User: The target is a DUF4129 domain-containing protein from Chryseobacterium.

Target sequence: MKFEKSGDFRSAVRYQFLFVLKKLSDKKLITWNPEKTNKDYVAELQTSHLKNAFYDLSYIFDYVWYGEFTIDEESYIKFKNQYQSFKA

Starting nanobody, numbered sequentially: QVQLVESGGGLVQAGGSLRLSCAASGSISSIYSMGWYRQAPGKERELVAAIILSFGVAYYADSVKGRFTISRDNAKNTVYLQMNSLKPEDTAVYYCAALREKFRVDYWGQGTQVTVSS

All structures and binding effects here, however plausible, are computed rather than measured.

What does Ile52Val + Ser54Ile in CDR2 do?

Reply: Predicted binding is essentially unchanged, so the starting design remains the template. The pose shifts: binder residue 52 trades the target's Tyr59 and Ile60 for Trp32, while Ile54 settles against target Tyr15. The new contacts may simply offset the old.

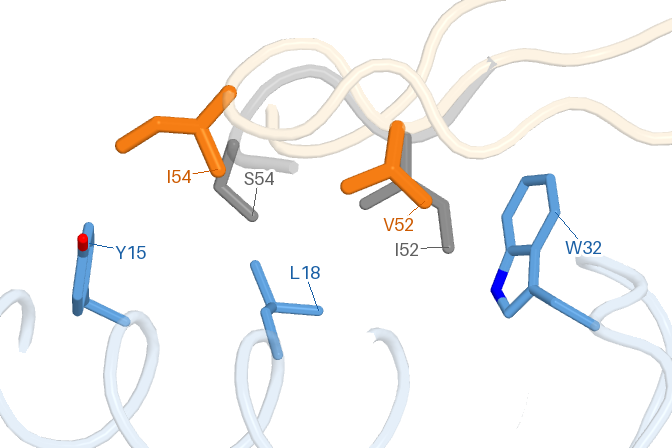
Ile52Val + Ser54Ile near target Tyr15, Leu18 and Trp32, with the old binder overlaid on the new pose; old side chains are gray, new ones orange and target residues blue. The close-ups each come from a single predicted structure, whose polar contacts are dashed; some don't hold up in repeat predictions, and the text doesn't count them.

User: What about Tyr32Met + Phe55His + Tyr59Asp?

Reply: This variant is predicted to weaken binding greatly and is dropped. No reliable pose emerges. It replaces three aromatic side chains that covered the target's Tyr55, Tyr59, Ile60, Tyr63 and Phe69, so lost packing is a likely cause, though no single swap can be blamed.

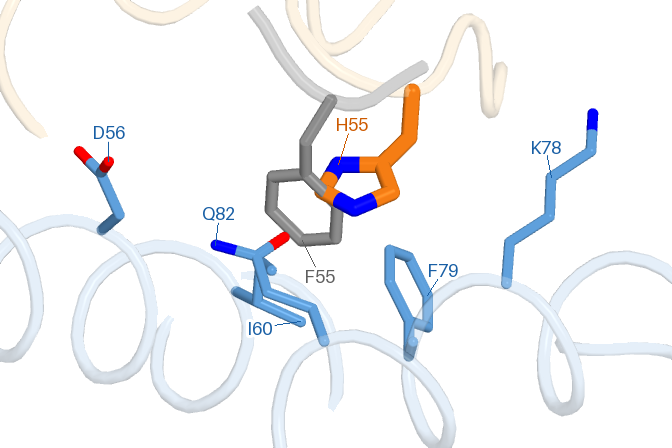
Phe55His with target Asp56, Ile60, Lys78, Phe79 and Gln82.

User: And Tyr32Lys + Ile52Leu?

Reply: The pair is expected to enhance affinity and becomes the template. In CDR1, Lys32 replaces tyrosine's hydrogen bond to target Asp56 with a salt bridge, while still lying against target Tyr55. Leu52 keeps the target's Tyr59 and Ile60 and also reaches Asp56, to which binder Ser54 now hydrogen-bonds. Either swap could be responsible.

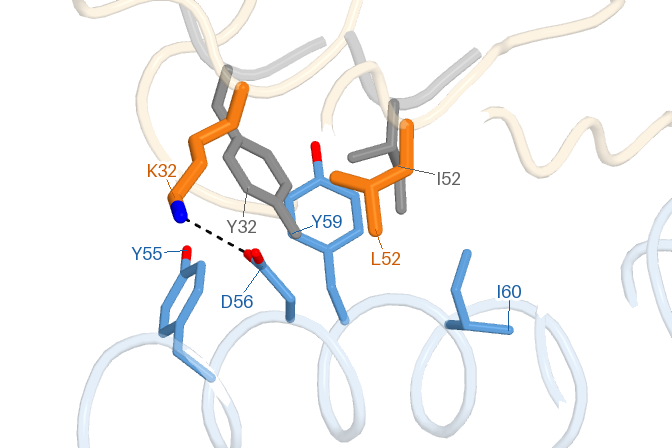
Tyr32Lys + Ile52Leu with target Tyr55, Asp56, Tyr59 and Ile60.

User: How does Phe55Leu + Val57Ile + Arg100Lys fare?

Reply: It is predicted to improve binding, and all three swaps join the template. Leu55 retains target Asp56 and Gln82 but releases Leu57. Binder Ile57 rests on target Ile60, Lys78 and Phe79, giving up valine's contacts with Ile71 and Ser75. In CDR3, Lys100 grazes target Tyr55, where arginine had no stable contact. With the binder's Lys32 salt bridge also gone, the contacts don't readily explain the gain.

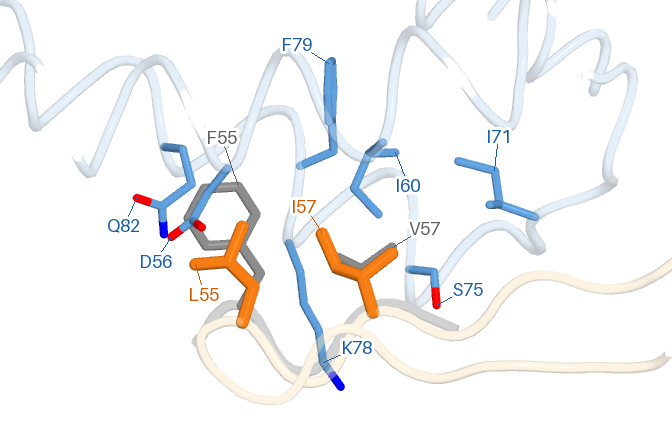
Val57Ile and Phe55Leu with target Asp56, Ile60, Lys78, Phe79 and Gln82.

User: What happens with Lys102Pro in CDR3?

Reply: Proline is predicted to stabilize the complex and is carried forward. It gives up lysine's salt bridge to target Asp62 and hydrogen bonds to Tyr55 and Ser58, but still packs against the target's Tyr59 and Tyr63. The backbone of binder Lys100 now bonds to Tyr55 instead. Proline may stiffen the loop in a shape that suits these aromatic rings.

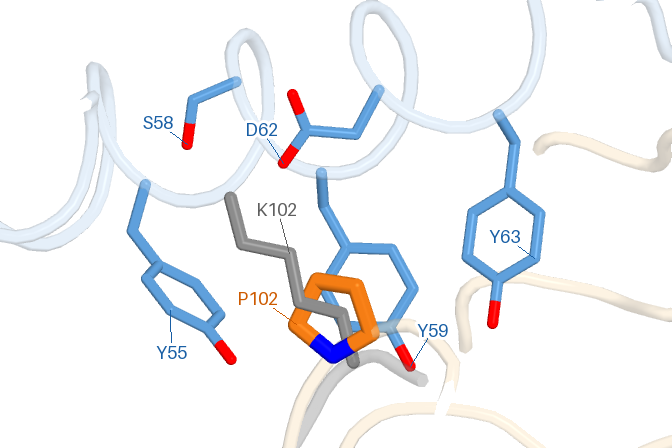
Lys102Pro with target Tyr55, Ser58, Tyr59, Asp62 and Tyr63.

User: What does Leu55Phe + Pro102Ser do?

Reply: The computed effect is strongly unfavorable, so the template stands. Both residues keep their predecessors' partners, and binder Lys32 even regains its salt bridge to target Asp56. The contacts offer no explanation, although serine could loosen the loop.

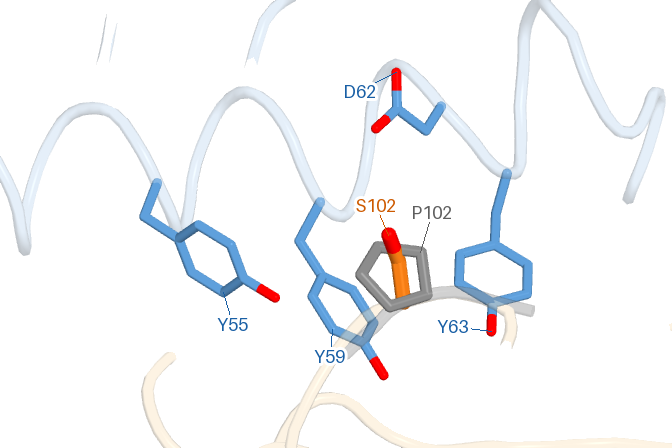
Pro102Ser with target Tyr55, Tyr59, Asp62 and Tyr63.

User: And Ile57Asn + Tyr59Trp in CDR2?

Reply: A large reduction in affinity is expected, and neither swap is kept. Asn57 hydrogen-bonds to target Gln82 but loses Lys78. Trp59 adds target Phe79 to tyrosine's partners, Ile60, Tyr63 and Phe69, while binder Leu47 loses Tyr63. A polar amide may suit this oily patch poorly, or the larger ring may displace its neighbors.

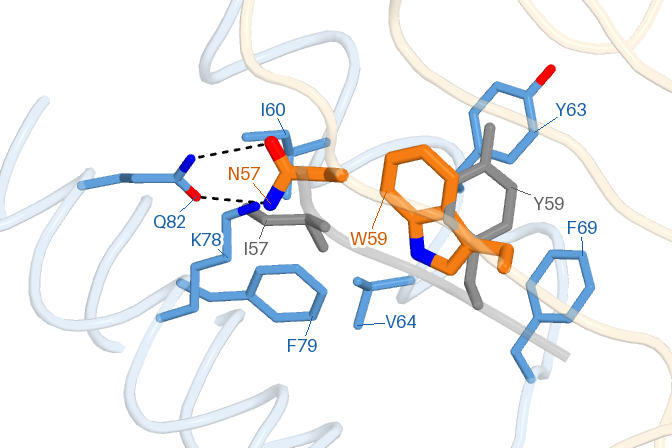
Tyr59Trp and Ile57Asn with target Ile60, Tyr63, Phe69, Phe79 and Gln82.

User: What about Ser33Pro + Leu55Val?

Reply: Together they are predicted to impair binding severely and are discarded. In CDR1, Pro33 cannot make serine's hydrogen bond to target Tyr59. The shorter Val55 only brushes target Asp56 and Gln82, where leucine packed. The pose shifts, and either loss could contribute.

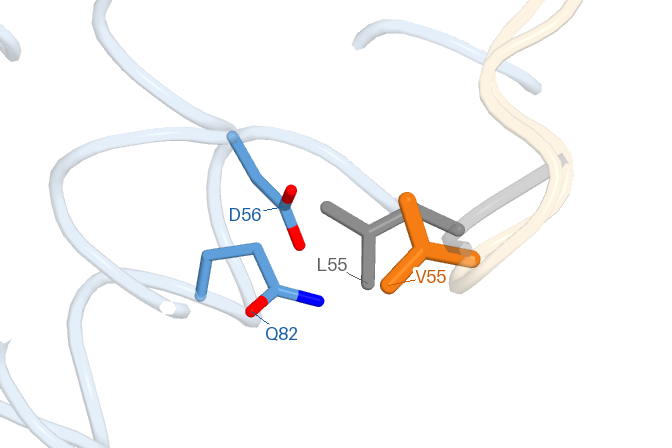
Leu55Val with target Asp56 and Gln82.

User: How does Pro102Phe compare?

Reply: It is predicted to destabilize the complex considerably, so proline stays. Phenylalanine spreads across the target's Tyr55, Ser58, Tyr59 and Asp62 but leaves Tyr63, and the binder's Asp62 loses its hydrogen bond to target Thr70. A wider footprint apparently cannot replace proline's fit.

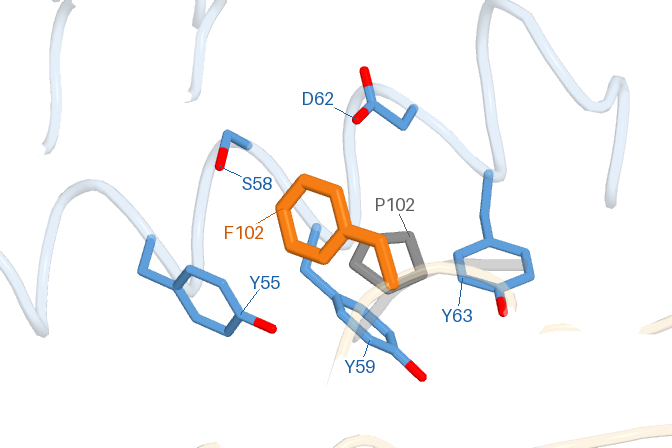
Pro102Phe with target Tyr55, Ser58, Tyr59, Asp62 and Tyr63.

User: And Ala58Lys + Pro102Leu?

Reply: Predicted binding is much weaker, leaving the template as it is. Lys58 in CDR2 makes the same backbone hydrogen bond to target Ser75 as alanine. Leu102 keeps target Tyr59 but not Tyr63, and binder Ser33 and Lys100 each lose a hydrogen bond. That hints at a disturbance around position 102, though the swaps aren't separated.

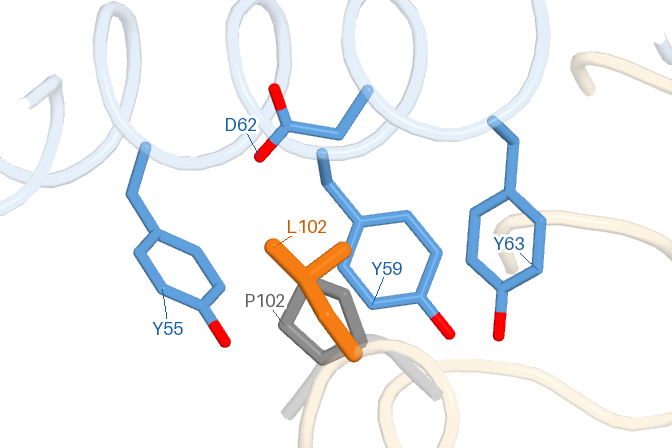
Pro102Leu with target Tyr55, Tyr59, Asp62 and Tyr63.

User: What comes of Ser54Arg + Leu55Asn + Tyr59Arg?

Reply: This variant is expected to reduce affinity sharply and is set aside. Arg54 turns serine's hydrogen bond with target Asp56 into a salt bridge, but Asn55 makes only glancing contacts. The pose shifts, and binder Arg59 and Leu52 both lose target Ile60. The charge pair probably cannot repay the lost hydrophobic packing.

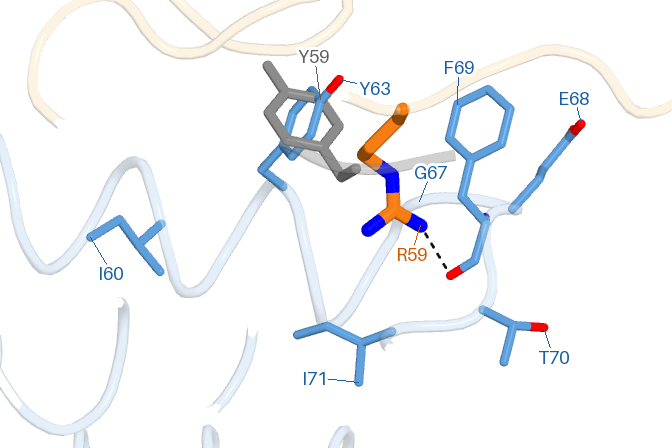
Tyr59Arg with target Ile60, Tyr63, Phe69, Thr70 and Ile71.

User: What does Leu52Tyr do?

Reply: It is computed to be roughly neutral, and the template keeps leucine. Tyrosine covers the same target residues, Asp56, Tyr59 and Ile60, and adds a hydrogen bond to Asp56, while binder Lys100 loses its bond to target Tyr55. There seems to be room for a ring here, but no net benefit.

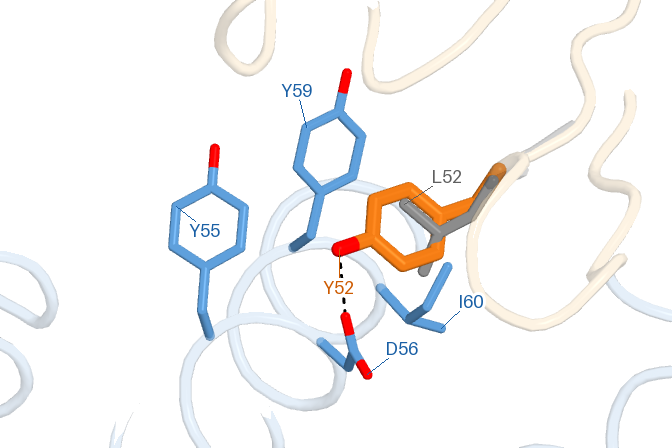
Leu52Tyr with target Tyr55, Asp56, Tyr59 and Ile60.

User: And Leu55Phe by itself?

Reply: It is predicted to weaken binding, so leucine remains. Both side chains lie against target Asp56 and Gln82, and binder Lys32 recovers its salt bridge, so the contacts don't explain the drop. Leucine's shape may simply fit better. The penalty is smaller than with Leu55Phe + Pro102Ser, suggesting that serine carried its own cost.

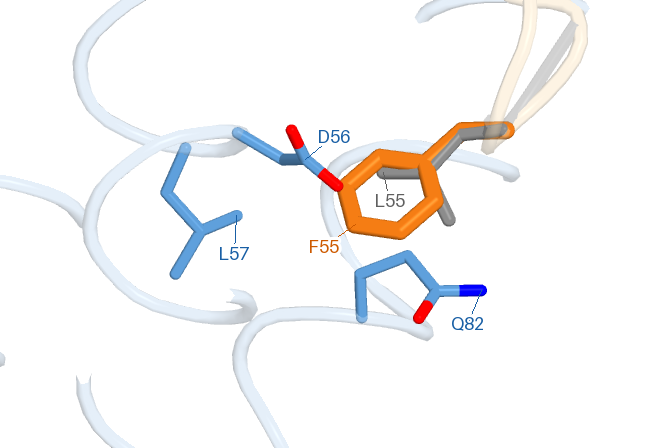
Leu55Phe with target Asp56, Leu57 and Gln82.

User: How about Ser33Asn + Pro102Tyr?

Reply: The pair is computed to be highly unfavorable and is not adopted. Asn33 preserves the hydrogen bond to target Tyr59, while Tyr102 trades target Tyr63 for Tyr55. Binder Glu101 loses its salt bridge to target Lys39, and hydrogen bonds to target Thr70 and Tyr55 disappear. The resemblance to Pro102Phe points tentatively to position 102.

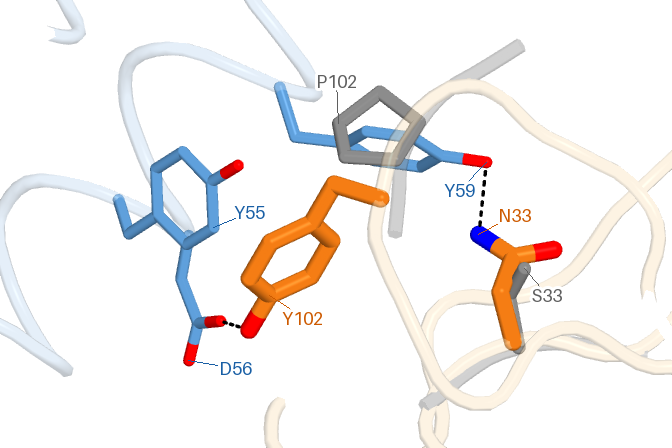
Pro102Tyr and Ser33Asn with target Tyr55, Asp56 and Tyr59, the old binder overlaid on the new pose.

User: What about Ser33Glu + Leu52Ile?

Reply: These swaps are predicted to impair binding substantially, and the template is unchanged. Glu33 hydrogen-bonds to target Tyr63 as well as Tyr59, and Ile52 trades target Asp56 for Tyr63. However, the binder's framework Leu47 loses both Tyr63 and Phe69, and its Ser54 no longer hydrogen-bonds to Asp56. Burying a charge among aromatic rings may also be costly.

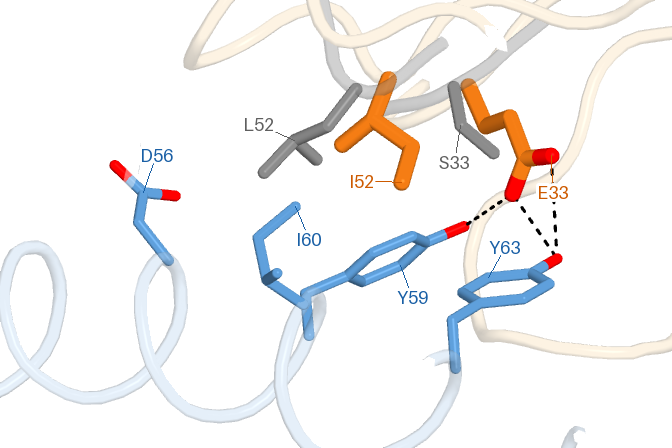
Leu52Ile and Ser33Glu with target Asp56, Tyr59, Ile60 and Tyr63.

User: And Ser33Pro + Glu101Pro + Phe103Asn?

Reply: Major destabilization of the complex is predicted, so none is retained. The nanobody adopts a different pose, with Pro33 on target Trp32 rather than Tyr59, and Pro101 at target Pro34 and Tyr66 rather than Lys39. Asn103 has no lasting contact, whereas phenylalanine held target Asp62 and Tyr63. Removing three anchors together probably undoes the original arrangement.

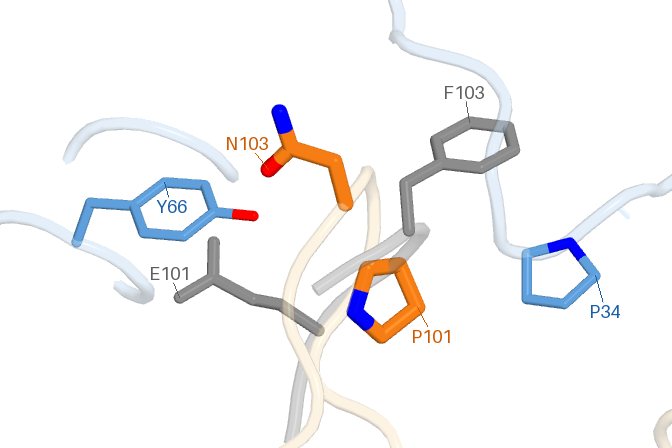
Glu101Pro and Phe103Asn with target Pro34 and Tyr66, the old binder overlaid on the new pose.

User: Which design comes out best overall?

Reply: The template carrying Tyr32Lys + Ile52Leu + Phe55Leu + Val57Ile + Arg100Lys + Lys102Pro. It is predicted to bind far more strongly than the start, with a confidently modelled interface.

Final sequence: QVQLVESGGGLVQAGGSLRLSCAASGSISSIKSMGWYRQAPGKERELVAAILLSLGIAYYADSVKGRFTISRDNAKNTVYLQMNSLKPEDTAVYYCAALKEPFRVDYWGQGTQVTVSS

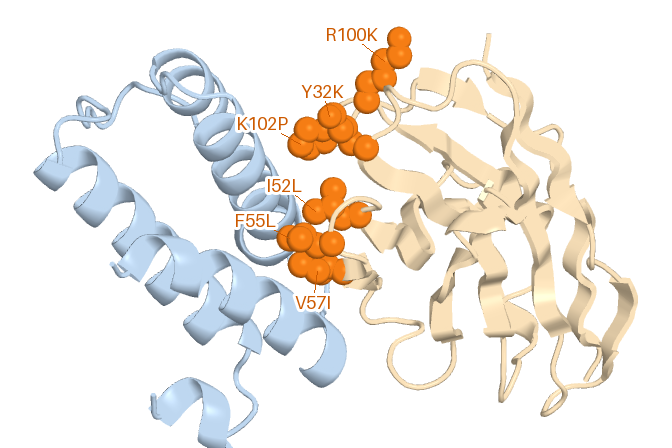
The final complex, with the target pale blue, the binder pale orange and side chains that differ from the start as orange spheres.

User: What does this target want from a binder?

Reply: The predictions favor hydrophobic cover for the target's helical Tyr59, Ile60, Tyr63 and Phe79 and its loop residue Phe69. The binder supplies this through Leu47, Leu52, Ile57, Tyr59, Pro102 and Phe103. The clearest preferences, from single swaps, are proline at 102 over lysine or phenylalanine, and leucine at 55 over phenylalanine. Position 52 accepts leucine or tyrosine.

Around that core, the favored design pairs binder Ser33 with target Tyr59, Ser54 with target Asp56 and Glu101 with target Lys39, while Lys32 lies against the target's Tyr55 and Tyr59. Backbone hydrogen bonds from binder positions 56, 58, 60, 100 and 103 complete the interface.

The predictions argue against replacing binder Pro102 or Tyr59, putting polar side chains at 55, 57 or 103, and placing proline or glutamate at 33, though most of that evidence comes from combined swaps. An extra salt bridge or hydrogen bond is not enough to improve predicted binding, especially when packing suffers.